Biochemist: The target is a DUF3783 domain-containing protein from Eubacteriales, possibly just one domain of it, and the binder is a nanobody.

Target sequence: MRETLLLYNINDRKTRSVIQLTAVQMKIRVRIVSPSQYHMPLGLLAFGKEEDQKEYLTEAPAEFEDAMLVFAGLSVGRLNAFLSQMAKKRVPQIDLKASLTEHNAVWDSVTLHDELVKEHASMHGDGPAASEEDTARETGTNPR

Starting nanobody: EVQLVESGGGLVQAGGSLRLSCVASGITISSRLMAWYRQPPGNERDWVATIYRDITFYADSVKGRFTVSRDNAKNTLYLQMNSLEPEDTATYYCWDYKKKIWGQGTLVTVSS

Predicted structure:
């Protein structure tokens, strides 16, 4: 499957251009996700043909506006190389990042976002968010 | 008008095999994202497998034992279940992610 980066809410033009250029240099496909796509399964967002996606679009308002990155089809080494390039190019930190997995491929973007926000708050907060549960989160979710 | 009808469930001994079918009407499945889920007795529905065109995903608990496929000419989704275990006992449902509909389910019972 083709290496794909899903971009959510990267509103700063300079930041977005650097991310897109980095992805092009690494031969990673970039897909910018709009709110009309938030309820589409992530697997369809990442790997689906645009013609197949059209029938899954919704008119719902944006449920979140946080910047978020989803990496699909990248090995751990490729992901680390991409993140290193973003740091070298001084891209501002994007806290919500995940890798697409077989388990979360059936989730929509709203579900993924909520899980990443919980995980991010647990890592940055002092709270004892000791609830644990084995999510199929393999890589790509970084505390920052 | 859209219907999904599962069949092929039954009683099978551990280690055995079954093939489930889900016949769709009112939709054409060839380009759709579809899945199999299962509901063990007294539990919530669990995701089993997803198919989109020639791309397939599997839950860890069934990977290597179950295969999802489809026959576009028959508008039918299949789940081939091999090396069945008692933990596979459940009612199996097919699911269409666009219409967000379930079939009626087909019961699979795996005896030890």
């Amino acid at each position: 499957m083709r290496e794909t980066l899903l971009l959510y809410n990267i509103n700063d033009r300079k930041t977005r251009s650097v991310i897109q250029l980095t992805a092009v240099q690494m031969k990673i496909r970039v897909r910018i996700v709009s709110p009309s796509q938030y309820h589409m399964p992530l697997g369809l967002l990442a790997f689906g043909k645009e013609e197949d996606q059209k029938e899954y679009l919704t008119e719902a308002p944006a449920e979140f506006e946080d910047a978020m990155l989803v990496f699909a089809g990248l090995s751990v080494g490729r992901l680390n190389a991409f993140l290193s390039q973003m740091a070298k190019k001084r891209v501002p930190q994007i806290d919500l990042k995940a890798s697409l997995t077989e388990h979360n491929a059936v989730w929509d973007s709203v579900t993924l976002h909520d899980e990443l926000v919980k995980e991010h708050a647990s890592m940055h907060g002092d709270g004892p968010a000791a609830s644990e549960e084995d999510t199929a989160r393999e890589t790509g979710t970084n505390p920052r | 008008e859209v219907q999904l009808v599962e069949s092929g469930g039954g009683l099978v001994q551990a280690g055995g095999s079954l093939r489930l079918s889900c016949v769709a009407s009112g939709i054409t499945i060839s380009s759709r994202l579809m899945a199999w889920y299962r509901q063990p007795p007294g539990n919530e529905r669990d995701w089993v497998a997803t198919i989109y065109r020639d791309i397939t995903f599997y839950a860890d608990s069934v990977k290597g034992r179950f295969t999802v496929s489809r026959d576009n000419a028959k508008n039918t989704l299949y789940l081939q279940m091999n090396s069945l275990e008692p933990e596979d006992t459940a009612t199996y449902y097919c699911w269409d992610y666009k219409k967000k509909i379930w079939g009626q389910g087909t019961l699979v019972t795996v005896s030890s």

How does it sit?

Structural biologist: Every structure and binding outcome here is a computer prediction, not a measurement. Numbering runs sequentially along each chain, without an antibody scheme. The nanobody's CDR2 lies against the target's M1, L44 and the stretch from F47 to D52. CDR1 and CDR3 meet the target's P41, E55 and Y56, while the framework reaches its E102, H103 and V106.

Biochemist: The first mutant is L to A at position 33, in CDR1. That leucine rests on the target's P41, and its backbone hydrogen-bonds to the target's Y56. Does binding survive intact?

Structural biologist: No, it is predicted to weaken sharply. The mutant cannot be placed on the target with confidence. Alanine keeps the backbone, so the likely loss is hydrophobic bulk against P41.

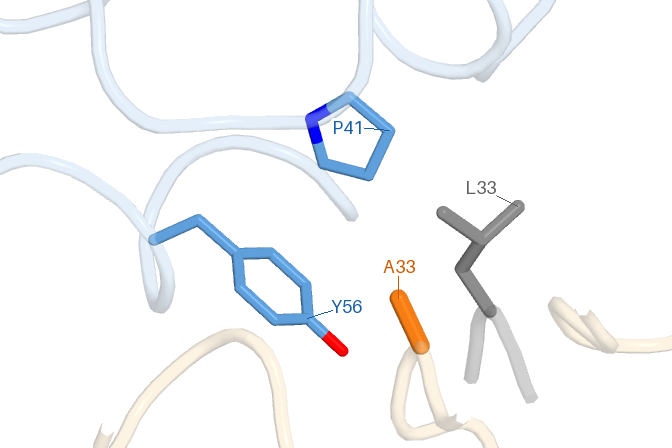
L to A at position 33 near target P41 and Y56, with the old side chain gray, the new one orange and target residues blue. The close-ups each come from a single predicted structure, whose polar contacts are dashed; the description keeps to bonds found in a majority of the models.

Biochemist: Take Y to N at position 52, in CDR2. The tyrosine lies against the target's L44, G48 and D52, hydrogen-bonding to D52 and the K49 backbone. Does this mutant hold on as well as before?

Structural biologist: No, it is predicted to hold on far less well, and no reliable binding mode emerges. Asparagine can form hydrogen bonds, but probably lacks the reach and ring surface this site needs.

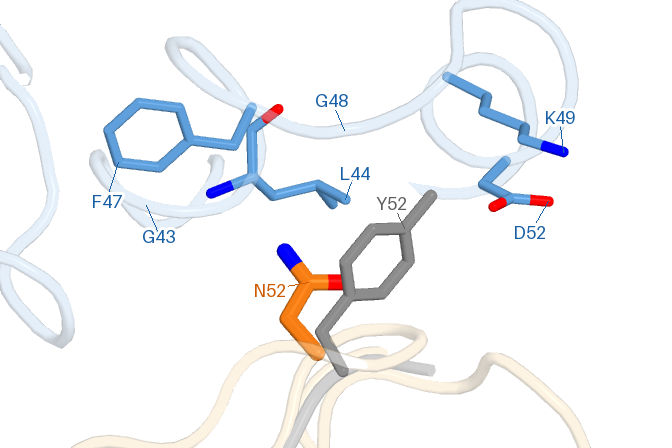
Y to N at position 52, overlaid on the earlier pose, with target L44, G48, K49 and D52.

Biochemist: In CDR3, consider K to A at position 98, where the lysine leans on the target's E55 and Y56. Improvement or regression?

Structural biologist: A predicted improvement, so this becomes the current lead. Alanine still touches both residues. The binder's K99 gains a salt bridge to E55 and its D60 a hydrogen bond to target H103, while its W47 loses H103 and its F57 loses target M1. Perhaps the shorter side chain lets the loop settle with K99 facing the acid.

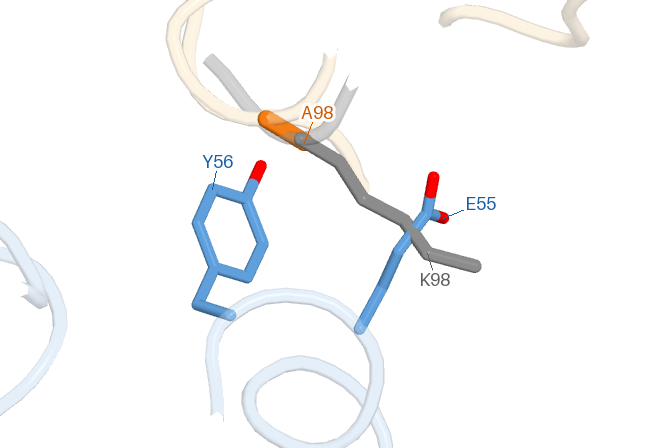
K to A at position 98, with target E55 and Y56.

Biochemist: On that lead, rate R to I at position 53. This CDR2 arginine forms a salt bridge with the target's D52, but also lies against the like-charged K49.

Structural biologist: Harmful, the prediction suggests. Isoleucine only grazes those two residues. Losing the salt bridge and the long side chain apparently costs more than removing the repulsion saves.

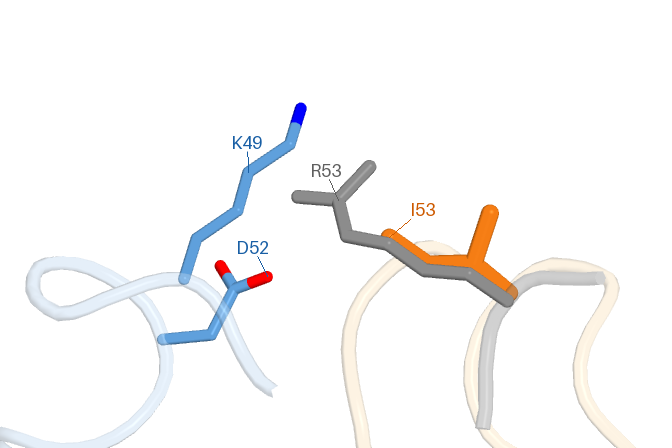
R to I at position 53, with target K49 and D52.

Biochemist: Should I expect Y to F at position 97 to boost binding? In the current lead, that CDR3 tyrosine contacts the target's P41.

Structural biologist: Yes, a large boost is predicted, and this swap joins A98 in the lead. Phenylalanine touches both P41 and the target's V106. The binder's L33 now reaches target L44, and its W47 and F57 recover H103 and M1, though D60 loses its hydrogen bond. The tyrosine's hydroxyl may have fitted poorly beside these nonpolar residues.

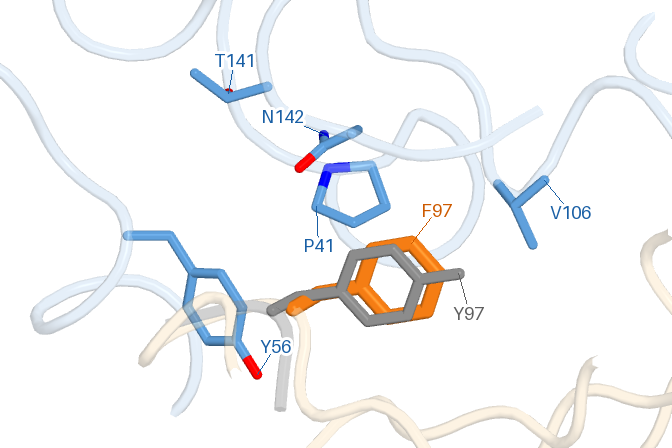
Y to F at position 97, with target P41, Y56, V106 and N142.

Biochemist: Back in CDR2, F57 nestles among the target's M1, F47, E102 and A105. Does binding survive F to L at position 57?

Structural biologist: No, predicted binding falls steeply. Leucine keeps only the E102 contact. Its branched shape may suit this spot poorly, though one swap cannot show that a ring is required.

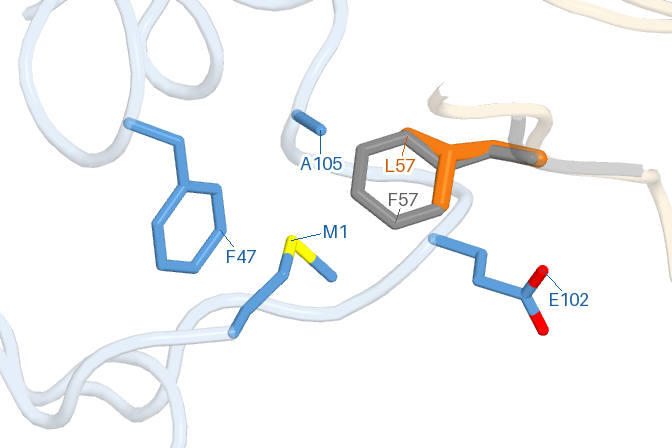
F to L at position 57, with target M1, F47, E102 and A105.

Biochemist: Next door is T to I at position 56, where the threonine just brushes the target's E102. Does the mutant grip as well as the current lead?

Structural biologist: No, its modelled grip is weaker. Isoleucine is just as peripheral, but the binder's L33 loses target L44 and its F57 loses target F47. That suggests an indirect effect on how the nanobody sits.

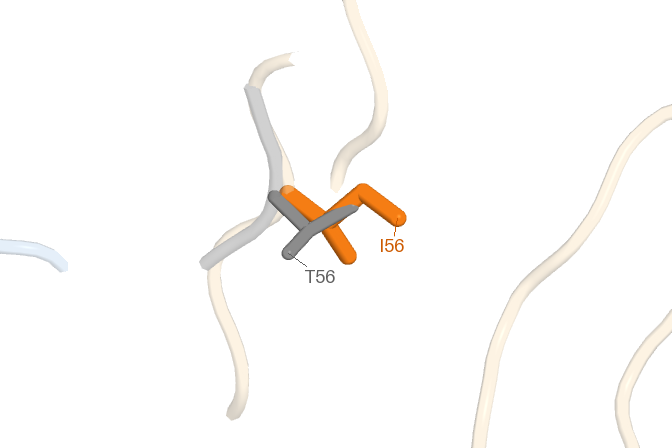
T to I at position 56, with no target residue close enough to be drawn.

Biochemist: What about Y to W at position 52, replacing the tyrosine that meets the target's L44, G48, K49 and D52? Is that a step forward or back?

Structural biologist: A long step back in the prediction, leaving no trustworthy placement. Tryptophan is aromatic, but it may be too broad for the site and cannot put a hydroxyl where tyrosine does.

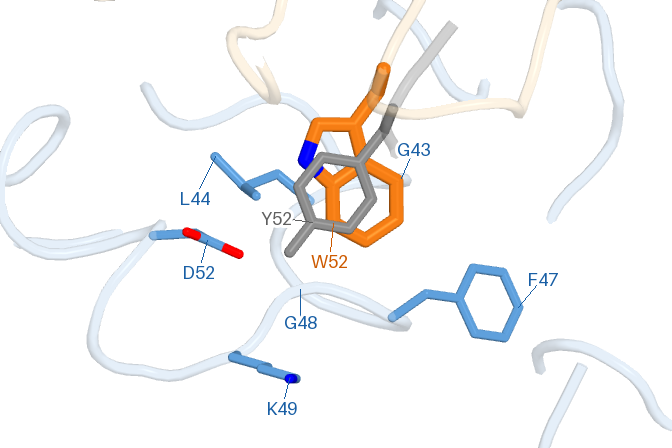
Y to W at position 52, with target L44, G48, K49 and D52.

Biochemist: How do you rate F to A at position 57, removing the ring that touches the target's M1, F47, E102 and A105?

Structural biologist: Most likely neutral. It is computed to bind about as well, and the lead keeps F57. Alanine retains only E102, as leucine did, and the binder's L33 loses target L44. The contacts don't explain why leucine fares so much worse, but the ring appears dispensable.

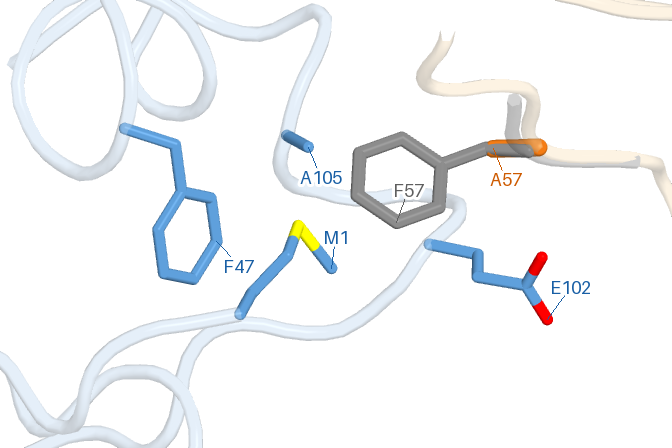
F to A at position 57, with target M1, F47, E102 and A105.

Biochemist: In CDR3, K100 hydrogen-bonds to the target's N142, near the end of that chain. Would K to Y at position 100 boost binding?

Structural biologist: No, a decline is predicted. Tyrosine gives up that bond and makes only glancing contact with target H39, while the binder's Y37 loses target P143. The flexible lysine may help hold the target's tail in place.

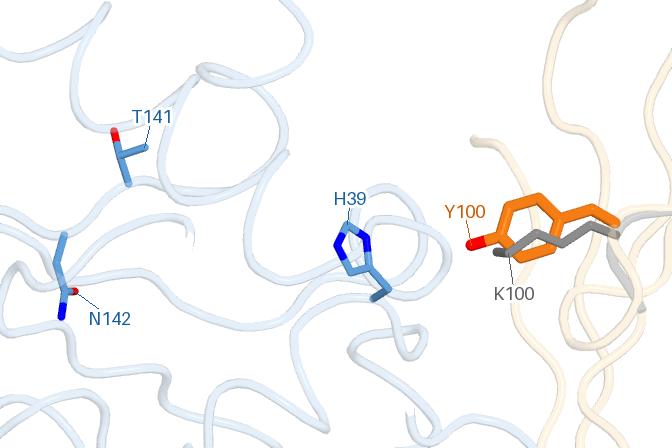
K to Y at position 100, with target H39, T141 and N142.

Biochemist: In CDR1, R32 makes a salt bridge with the target's E55. Does binding come through R to E at position 32 intact?

Structural biologist: No, it is expected to weaken greatly, and the complex is no longer modelled with confidence. Reversing the charge probably turns attraction into repulsion, since the target presents both E55 and D52 here.

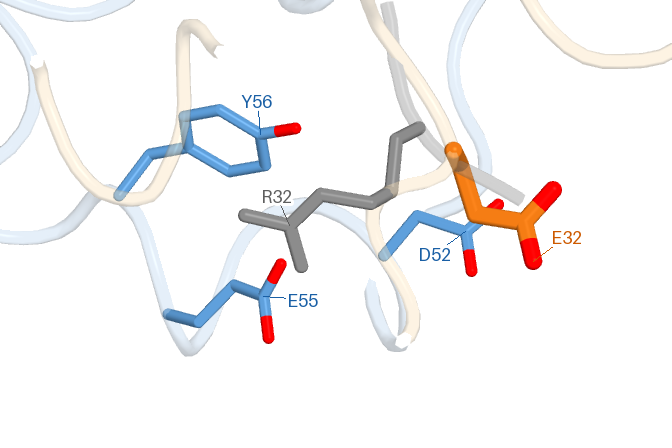
R to E at position 32, with target D52, E55 and Y56.

Biochemist: Then Y to F at position 52. The tyrosine touches the target's L44 and G48 and hydrogen-bonds to K49 and D52. Does this mutant hold the target equally well?

Structural biologist: No, its predicted hold is far poorer, with no dependable docking arrangement. Only the hydroxyl is gone, which strongly suggests that its hydrogen bonding matters. The same chemical change that helps at position 97 hurts beside these polar partners.

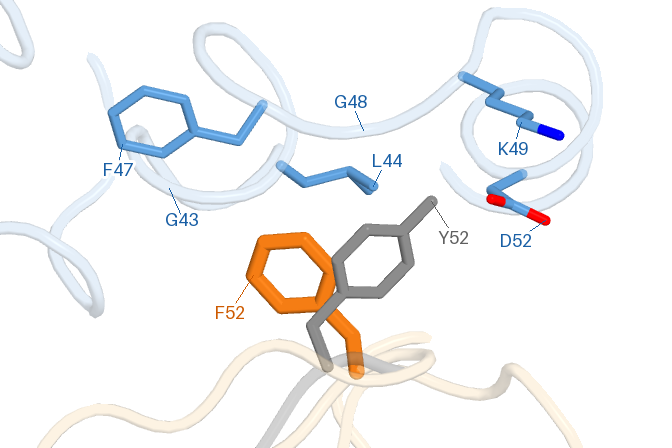
Y to F at position 52, with target L44, G48, K49 and D52.

Biochemist: And Y to T at position 52, at that same site by the target's L44, G48, K49 and D52? Better or worse than the current lead?

Structural biologist: Far worse, as predicted binding goes, and again the placement is uncertain. Threonine has a hydroxyl, but on a short side chain. All the swaps here are consistent with a need for both tyrosine's ring and the hydroxyl at its tip.

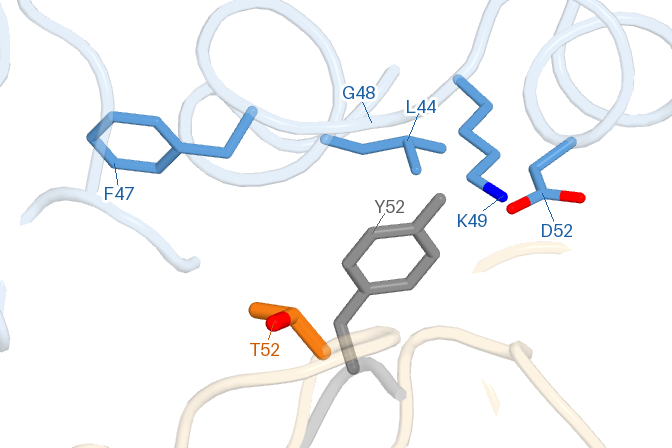
Y to T at position 52, overlaid on the earlier pose, with target L44, G48, K49 and D52.

Biochemist: Rate L to F at position 33. In the current lead, the leucine contacts the target's P41 and L44, with its backbone bonded to Y56.

Structural biologist: Beneficial, by the prediction, and it is carried forward. Phenylalanine keeps all of that and extends to the target's G43, Y56 and V106. Together with the alanine result, this suggests a hydrophobic hollow that leucine only partly fills.

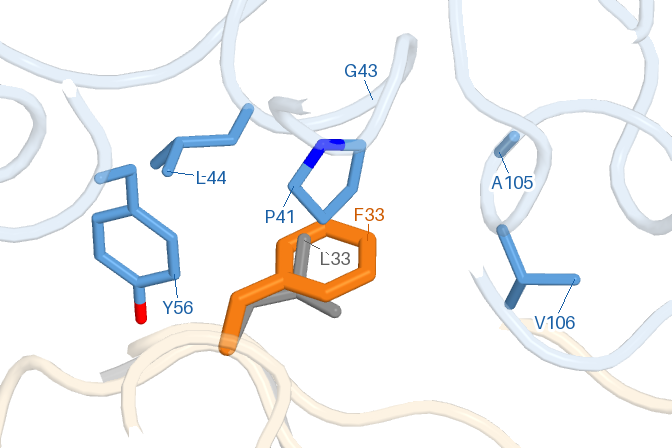
L to F at position 33, with target P41, G43, L44, Y56 and V106.

Biochemist: With F33 in place, F97 touches the target's P41, V106 and N142. Should I expect a boost from F to S at position 97?

Structural biologist: No, expect little change in modelled binding, so F97 stays. Serine hydrogen-bonds to target Y56 instead. The binder's S31, F33 and W95 gain target D52, F47 and N142 respectively, while its W47 loses V106 and its I55 and F57 lose M1. These shifts may cancel out, so a ring seems optional here, at least alongside F33.

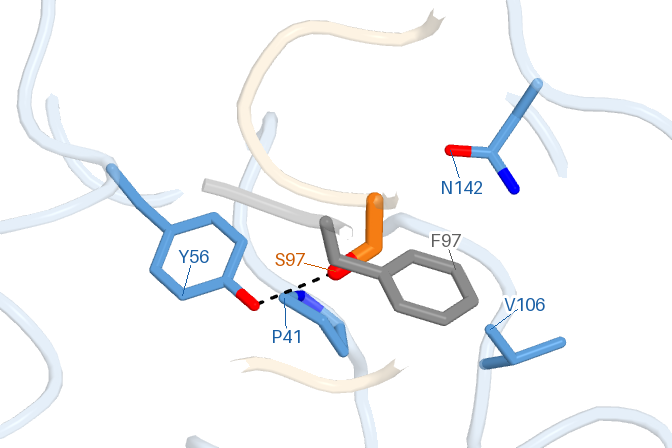
F to S at position 97, with target P41, Y56, V106 and N142.

Biochemist: Which design comes out best overall?

Structural biologist: The one combining K to A at position 98, Y to F at position 97 and L to F at position 33. It is predicted to bind far better than the starting design, with a confidently modelled interface.

Final nanobody: EVQLVESGGGLVQAGGSLRLSCVASGITISSRFMAWYRQPPGNERDWVATIYRDITFYADSVKGRFTVSRDNAKNTLYLQMNSLEPEDTATYYCWDFAKKIWGQGTLVTVSS

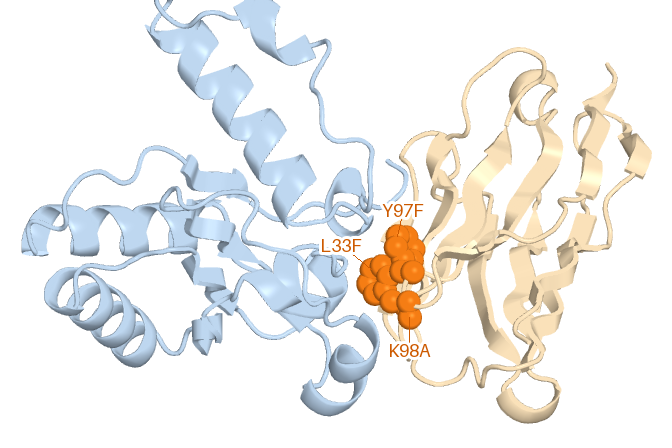
The whole final complex, with the target pale blue, the binder pale orange and side chains that differ from the start as orange spheres.

Biochemist: So what does this target want from a binder?

Structural biologist: The predictions favor tyrosine at binder position 52, bonded to the target's K49 backbone and D52, and a large hydrophobic ring at 33, over the target's P41, L44 and V106. They favor arginines at binder positions 32 and 53, facing the target's E55 and D52, and lysine at 100 for its N142. In CDR3, alanine is preferred to lysine at 98, and phenylalanine to tyrosine at 97, where serine also serves once F33 is present. Position 57 accepts phenylalanine or alanine. They argue against replacing the binder's Y52, shrinking 33 to alanine or putting an acid at 32, and against leucine at 57, isoleucine at 53 or 56, and tyrosine at 100.